Minibinder substitutions against curli assembly protein CsgC

The target is curli assembly protein CsgC from Acidobacteriota, or possibly one domain of it.

Target sequence: MALALMLILSSGDLMAQRRINFRRGHSSATVSGKIGARGYQEYMLRGRAGQVMSIEITSGNGAVIVNAGTASGRSFSLDMTGGDHMLSIVNTGSRKTSYTLTVSIR

Starting binder sequence: SYRFFRFTKDGAKELTPKEAAEVAKALAKDPKARKELEEKYKKKNAPPAVLQLDPDDPSKPPKLIPLEPGKGGELPEGSILVIPAN

The two are predicted to dock like this:
């Protein structure tokens, strides 16, 4: 009991993640934020097999990229599977920058 | 194939072909690190792969740095980001 409770509390703190949701009737979402030098941040979104996800990211320094596991860059598409997909953004520049991430599903 | 970016205090610089070949050669000589990298990029829910080379002994095998999923953070100076080429 006590060990399982401690694991649940620890997992909850470590599993806090930003999630991208699409508005009803929409197949595109845009999120914006700031990210420090050498920083990385993660987003989760849910997909279905047969969908194609397109990713575009822009930033003030032009040096923020997205890693989706099997593909990476500033602009790319990939085939989705069922379940959650993690997008990791990485600031490869020397200064904190703003970014805009756009994800589209078709 | 992979793209490699070395992180410094002034940001990241993609490795030249010569530098990338040296990292790839070191990975080829370290089956544990190579297998970990391959397995990491077979999964769609993995944080970016980051390698640390020993600056005092570059002949030592590179080590994968563990990144905690879902927390975000900052990549260490001197580390090498390894990402798949599209």
């Amino acid at each position: 009991m006590a060990l399982a409770l401690m694991l649940i509390l620890s997992s909850g703190d470590l599993m806090a993640q930003r999630r991208i949701n699409f508005r009803r009737g929409h197949s595109s979402a845009t999120v914006s934020g700031k990210i420090g030098a050498r920083g990385y941040q993660e987003y989760m979104l849910r997909g279905r097999a047969g969908q194609v996800m397109s990713i575009e990211i822009t930033s003030g320094n032009g040096a923020v990229i997205v890693n989706a596991g099997t593909a990476s860059g500033r602009s790319f598409s990939l085939d989705m599977t069922g379940g959650d997909h993690m997008l990791s953004i990485v600031n490869t520049g020397s200064r904190k920058t703003s970014y805009t991430l756009t994800v589209s599903i078709r | 194939s992979y793209r490699f970016f070395r992180f410094t205090k002034d940001g990241a610089k993609e490795l030249t072909p010569k530098e990338a070949a040296e990292v790839a050669k070191a990975l080829a000589k370290d089956p544990k690190a190579r297998k970990e990298l391959e397995e990491k990029y077979k999964k769609k829910n993995a944080p970016p792969a980051v390698l640390q080379l020993d600056p005092d002994d570059p002949s030592k095998p590179p080590k994968l740095i563990p990144l905690e999923p879902g927390k975000g953070g900052e990549l260490p100076e001197g580390s090498i980001l390894v990402i798949p080429a599209n």

All structures and changes in binding described here are computational predictions, and none has been checked by experiment.

Variant 1. Binder Gly73 to Leu changes a loop residue that makes a backbone-to-backbone hydrogen bond with target Tyr40. In silico, the variant underperforms the baseline (the best design so far, here the starting binder) and is dropped. No reliable bound structure emerges, so the cause is uncertain, though leucine may fit poorly in this part of the loop.

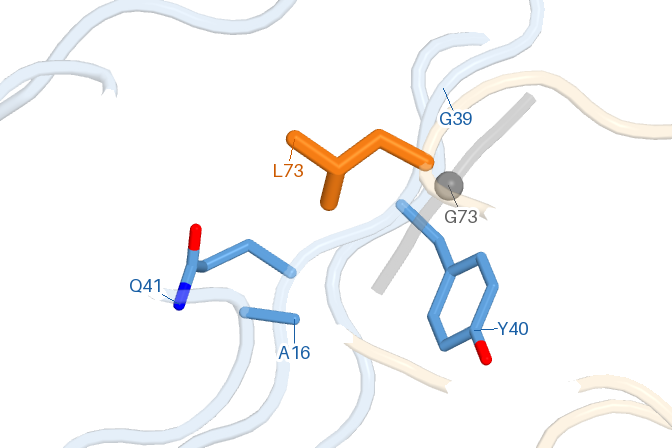
Gly73 to Leu near target Ala16, Gly39, Tyr40 and Gln41, with the old side chain in gray, the new one in orange and target residues in blue. The close-ups each come from a single predicted structure, whose polar contacts are dashed; only those that persist from model to model count as bonds in the text.

Variant 2. Binder Pro69 to Tyr replaces a loop residue that only grazes target Leu14, Gln17, Glu42 and Met86. Predicted performance is level with the baseline, which stays. The tyrosine packs against target Met86 while binder Phe7 loses target Thr92, so gain and loss may cancel.

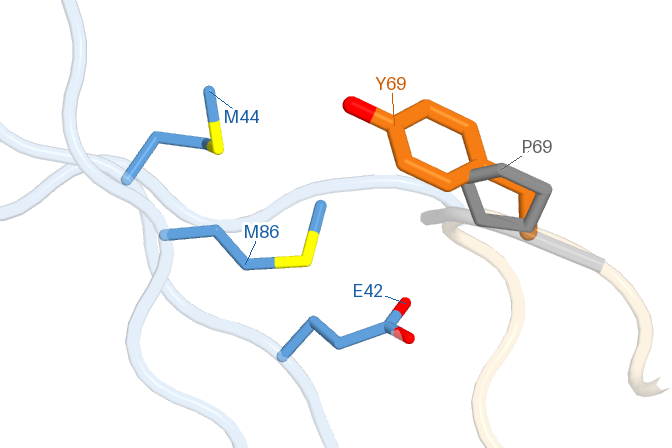
Pro69 to Tyr, with target Glu42, Met44 and Met86.

Variant 3. Binder Pro84 to His alters a fourth-strand residue that rests on target Thr70 and hydrogen-bonds through its backbone to target Ser72. The variant matches the baseline in silico and is not kept. Histidine retains both contacts and adds a hydrogen bond to the Thr70 backbone, and binder Ile83 gains target Ile65. Binder Asn86 loses its bond to the target Ser72 backbone, perhaps offsetting these additions.

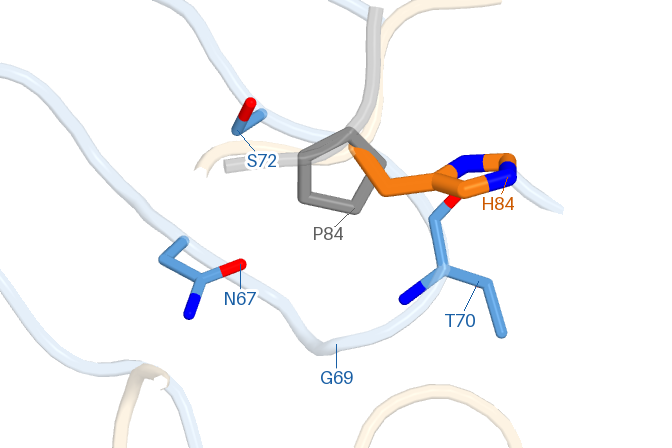
Pro84 to His, with target Asn67, Gly69, Thr70 and Ser72.

Variant 4. Binder Gly73 to Pro returns to the loop residue whose backbone pairs with target Tyr40. This variant underperforms in silico and is discarded. Its placement on the target is uncertain. Proline lacks an amide hydrogen and restricts the backbone, either of which could upset the pairing.

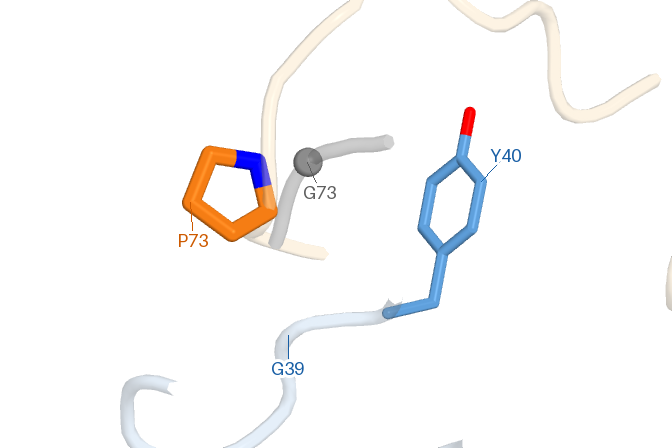
Pro in place of Gly73, beside target Gly39 and Tyr40.

Variant 5. Binder Glu68 to Lys reverses the charge of a loop residue in marginal contact with target Leu14, Tyr40 and Glu42. The prediction is essentially unchanged, so Glu68 stays. Lysine only brushes target Tyr40 and Glu42, probably too loosely for its charge to matter.

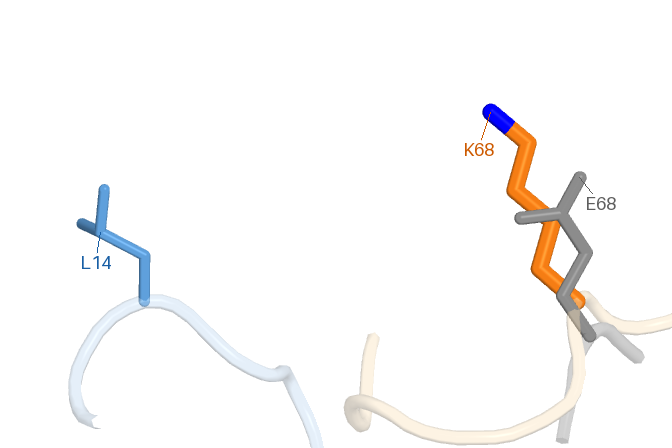
Glu68 to Lys, shown with target Leu14.

Variant 6. Binder Glu74 to Lys changes a loop residue that packs against target Arg38 and forms a salt bridge with it. The variant outperforms in silico and becomes the baseline. Lysine still packs against Arg38, but now sets two positive charges close together. The contacts do not explain the gain, although they suggest that the salt bridge is dispensable.

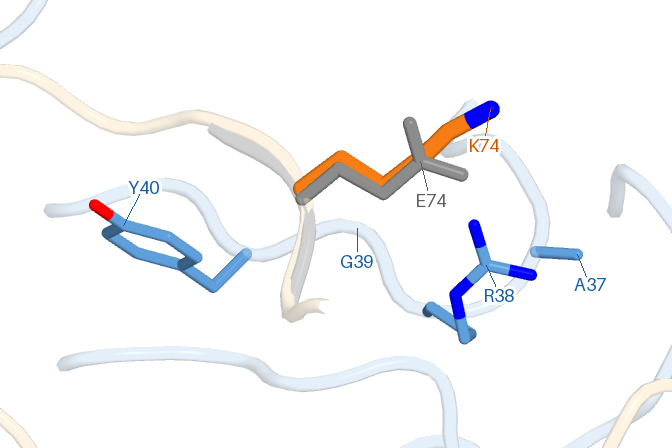
Glu74 to Lys, with target Ala37, Arg38, Gly39 and Tyr40.

Variant 7. Binder Phe7 to Ile replaces a first-strand residue lying against target Arg38 and Thr92. In silico it ties with the baseline and is set aside. Isoleucine keeps only Arg38, and binder Lys74, Ile83 and Pro84 lose packing on target Arg38, Ser72 and Thr70, respectively. An aromatic ring appears unnecessary at position 7.

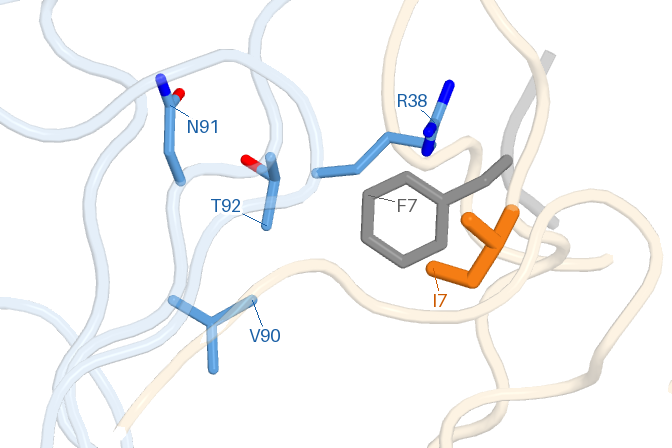
Ile in place of Phe7, with target Arg38, Val90, Asn91 and Thr92.

Variant 8. Binder Lys74 to Arg keeps the positive charge of a loop residue packed against target Arg38. Computed performance holds steady, and Lys74 remains. Arginine keeps that packing and hydrogen-bonds to the backbone of target Ala37, while binder Glu77 also reaches Arg38. The two long, basic side chains seem about equally suitable.

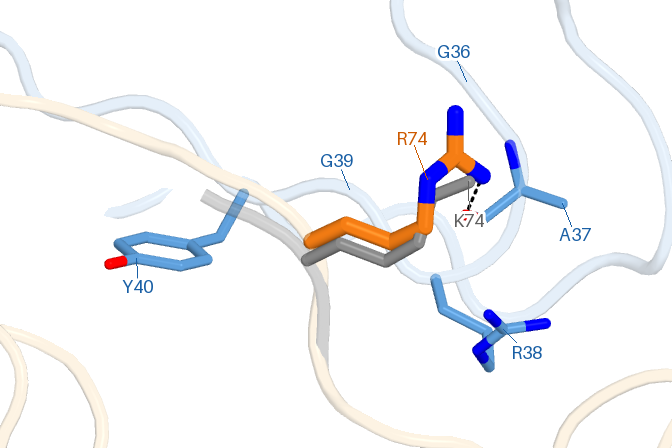
Lys74 to Arg, with target residues Gly36 through Tyr40.

Variant 9. Binder Lys71 to Phe and Lys74 to Arg are made together in the same loop, where Lys71 skims target Glu42 and Lys74 packs against target Arg38. The pair underperforms in silico and is not adopted. Phe71 packs on target Tyr40, Arg74 stays against Arg38, and binder Phe7 and Pro47 gain target Val90 and Met86, respectively. However, binder Gly72 loses its backbone hydrogen bond to Tyr40. Since Arg74 alone is neutral, the likely cause is Phe71 or the combination, perhaps through a shift in the loop.

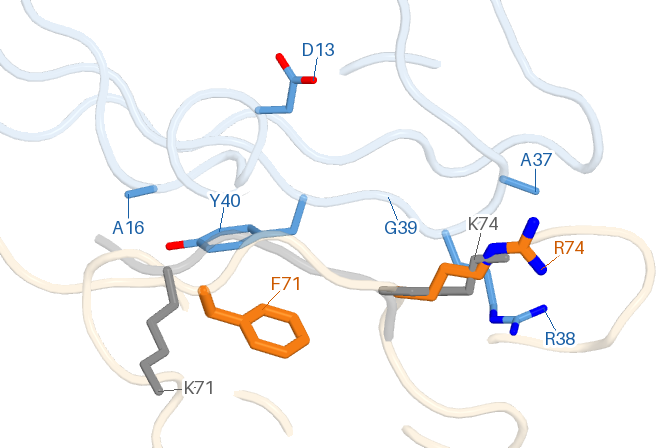
Lys71 to Phe and Lys74 to Arg, with target Asp13, Ala16 and Ala37 through Tyr40.

Variant 10. Binder Phe7 to His again changes the strand residue that contacts target Arg38 and Thr92. It underperforms in silico by a wide margin, and the baseline stands. No dependable bound structure is predicted. As isoleucine is tolerated, the site may need a nonpolar side chain, which histidine does not supply.

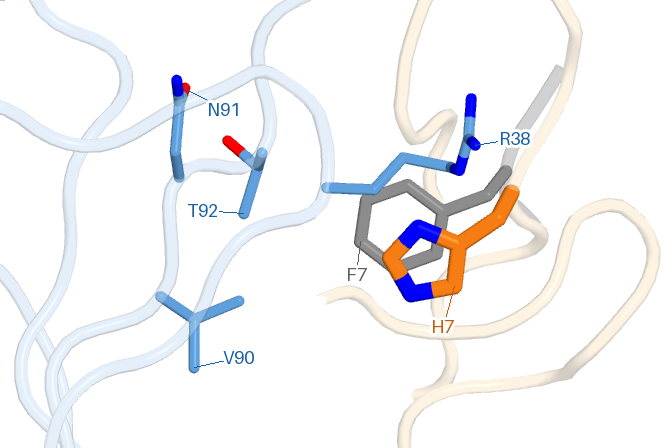
Phe7 to His, with target Arg38, Val90, Asn91 and Thr92.

Variant 11. Binder Pro47 to Leu changes a loop residue in faint contact with target Glu42, Met86 and Ser88. The variant strongly outperforms in silico and is the new baseline. Leucine packs on target Tyr40 and Glu42. Binder Tyr41 and the backbone of binder Ala46 now hydrogen-bond to target Asn67, and Ala46 packs on target Ala68, though binder Phe7 loses target Thr92. A longer nonpolar side chain and a freer backbone probably let the loop settle onto the target's strands.

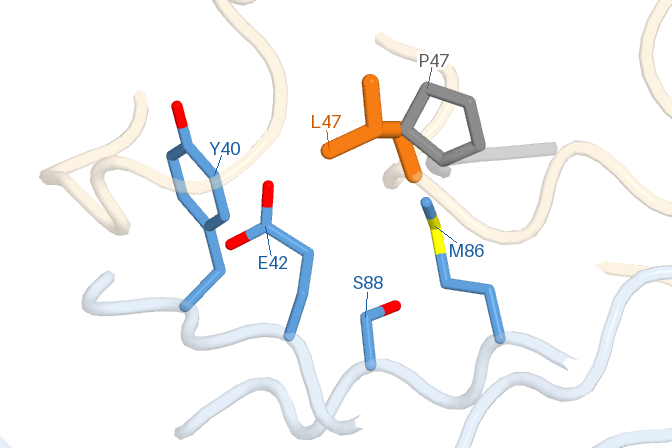
Pro47 to Leu, with target Tyr40, Glu42, Met86 and Ser88.

Variant 12. Binder Phe7 to Leu replaces a strand residue that now packs only on target Arg38. Leu7 outperforms the baseline in silico and is carried forward. It keeps that contact, and Arg38 also gains a hydrogen bond from the backbone of binder Thr8 and packing from binder Leu75. Leucine's smaller nonpolar shape may let these neighbors close around the arginine. Isoleucine, which branches nearer the backbone, gave no gain on an earlier baseline.

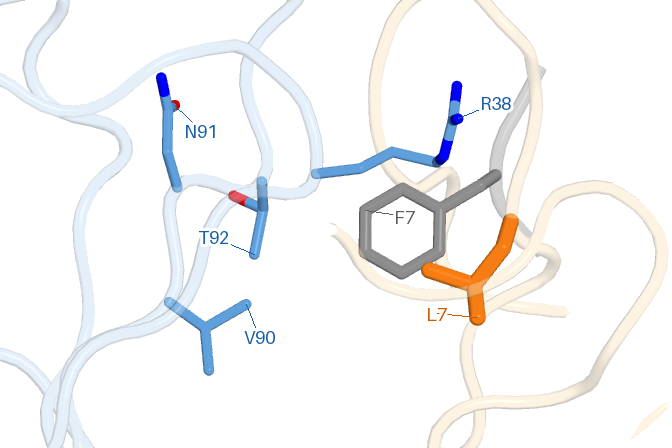
Leu in place of Phe7, with target Arg38, Val90, Asn91 and Thr92.

Variant 13. Binder Asn45 to Val alters a loop residue that just reaches target Met86. In silico the variant underperforms badly, so it is dropped. Valine packs on Met86, while binder Ile83 loses target Asn67. These small changes hardly account for the drop. Asparagine readily adopts turn conformations that valine resists, so loop shape may be responsible.

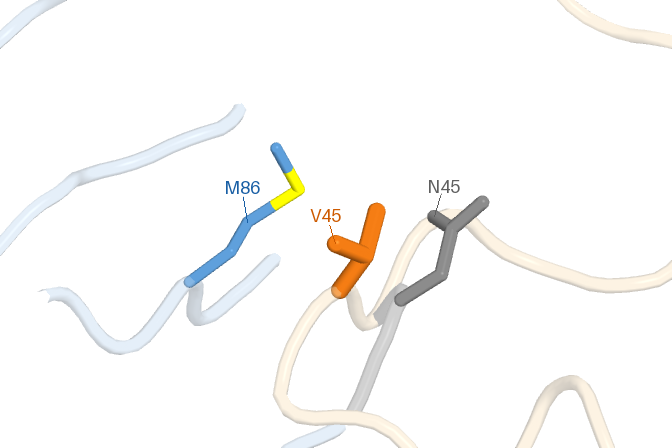
Asn45 to Val, beside target Met86.

Variant 14. Binder Leu75 to Phe enlarges a loop residue that packs on target Arg38 and Tyr40 and makes backbone hydrogen bonds to Arg38. The computed result is a draw, and Leu75 stays. Phenylalanine keeps the bonds and the Tyr40 contact, but packs on target Val90 instead of Arg38. Other contacts shift too: binder Phe5 gains target Thr92, while binder Tyr41 and Ala46 lose their bonds to target Asn67. The exchanges seem to balance.

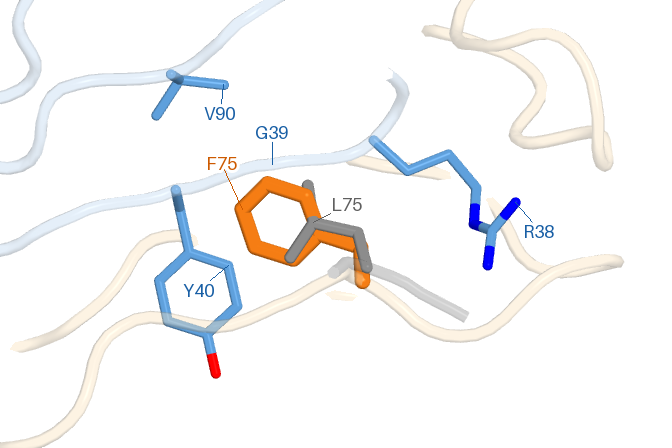
Leu75 to Phe, with target Arg38, Gly39, Tyr40 and Val90.

Variant 15. Binder Lys9 to Arg changes a loop residue at the fringe of target Arg38. The variant neither outperforms nor underperforms in silico and is not retained. Arginine stays just as peripheral, which probably explains why the swap matters little.

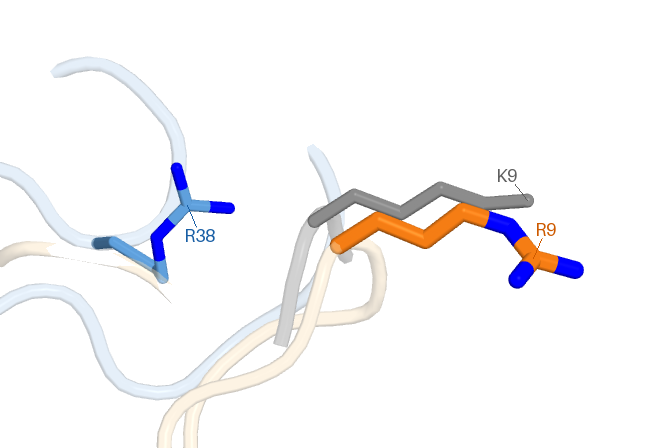
Lys9 to Arg, near target Arg38.

Variant 16. Binder Gly73 to Val revisits the loop residue paired through its backbone with target Tyr40. It performs on a par with the baseline in silico, and Gly73 remains. Valine preserves the pairing and packs on target Ala16. Among other shifts, binder Gly72 gains a backbone bond to Tyr40 and binder Leu67 loses its packing there. Glycine is evidently not essential. Valine may fit better than leucine or proline, or the substitutions adopted since those variants may make the loop more forgiving.

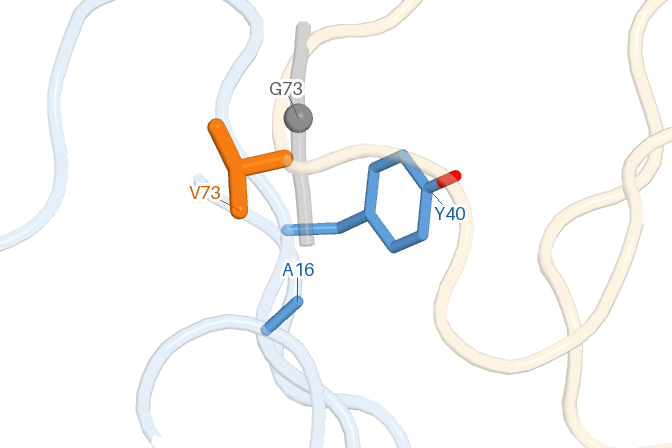
Gly73 to Val, with target Ala16 and Tyr40.

Variant 17. Binder Asn86 to Ser shortens the last residue, which now only lightly contacts target Thr70, Ala71 and Ser72. No real change is predicted, and the baseline holds. Serine hydrogen-bonds to the target Ser72 backbone, and binder Gly72 bonds to target Tyr40. A bond at a mobile chain end probably contributes little.

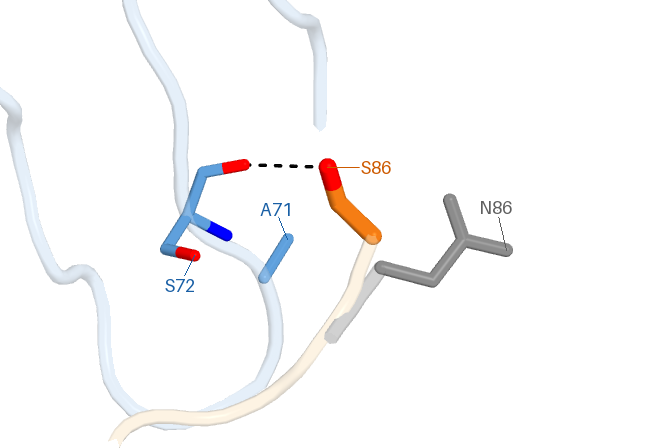
Asn86 to Ser, with target Ala71 and Ser72.

Variant 18. Binder Asn45 to Asp and Glu77 to Lys change two loop residues that graze target Met86 and Arg38, respectively. Together they outperform the baseline in silico, and both are kept. Asp45 only brushes target Gly69, while Lys77 packs on Arg38 and binder Lys74 ceases to. Binder Phe5 gains target Thr92, binder Ala12 moves its backbone bond from Thr92 to target Gly93, and binder Ala46 loses packing on target Asn67. Aspartate may preserve the turn and lysine's long chain may suit Arg38, but neither is tested alone, so the credit cannot be divided.

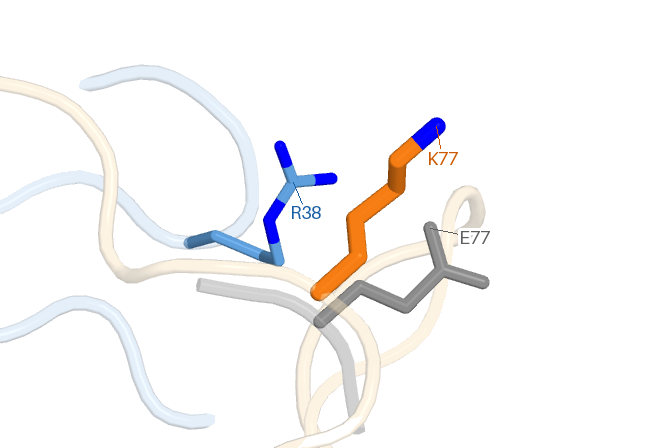
Glu77 to Lys, beside target Arg38.

Variant 19. Binder Lys42 to Ser shortens a second-helix residue that makes slight contact with target Thr70. The variant is comparable to the baseline in silico and is not adopted. Serine has no consistent contact with the target, suggesting that this position adds little to the interface.

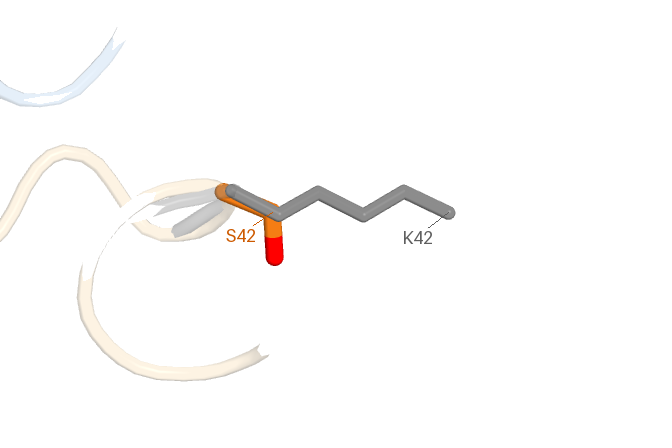
Lys42 to Ser, with no target residue near enough to show.

The best design overall is variant 18, which carries Phe7 to Leu, Asn45 to Asp, Pro47 to Leu, Glu74 to Lys and Glu77 to Lys. It far outperforms the starting binder in silico, and its interface is predicted with confidence.

Final binder sequence: SYRFFRLTKDGAKELTPKEAAEVAKALAKDPKARKELEEKYKKKDALPAVLQLDPDDPSKPPKLIPLEPGKGGKLPKGSILVIPAN

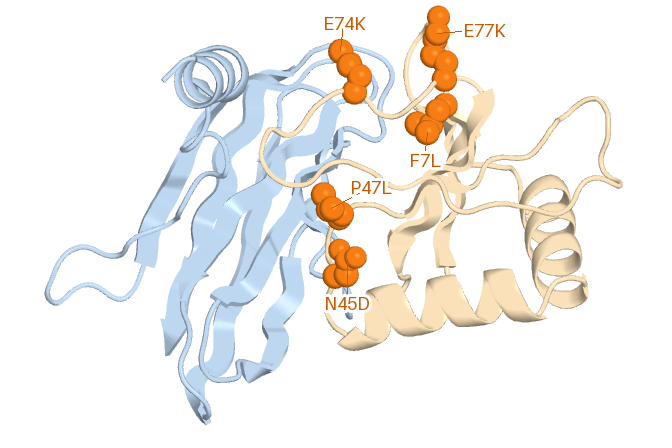
The final complex, with the target in pale blue, the binder in pale orange and side chains that differ from the start as orange spheres.

The predictions favor a binder that surrounds target Arg38 and covers the strand surface around target Tyr40, Glu42, Met86, Ser88 and Val90. Leucine at binder position 47 gives the largest gain, and in the final model binder Ala46, Leu47 and Pro48 lie across those strands. Against Arg38, the predictions favor nonpolar side chains: leucine at binder position 7, and leucine or phenylalanine nearby at 75. Opposite charge is not required there. Lysine beats glutamate at binder position 74, arginine does about as well as lysine, and lysine at 77 is favored together with aspartate at 45.

Backbone hydrogen bonds carry much of the remaining modelled interface. Binder Gly70 and Gly72 bond to target Glu42, binder Gly73 to target Tyr40, and binder Thr8 and Leu75 to target Arg38. At the edges, binder Phe5 and Ala12 rest on target Thr92, and binder Ile83 and Pro84 on target Asn67.

The predictions favor glycine or valine at binder position 73 and a small polar residue at 45. They argue against histidine at 7, valine at 45, leucine or proline at 73, and probably phenylalanine at 71. The substitutions tried at binder positions 9, 42, 68, 69, 84 and 86 bring no predicted benefit, even where they add a contact.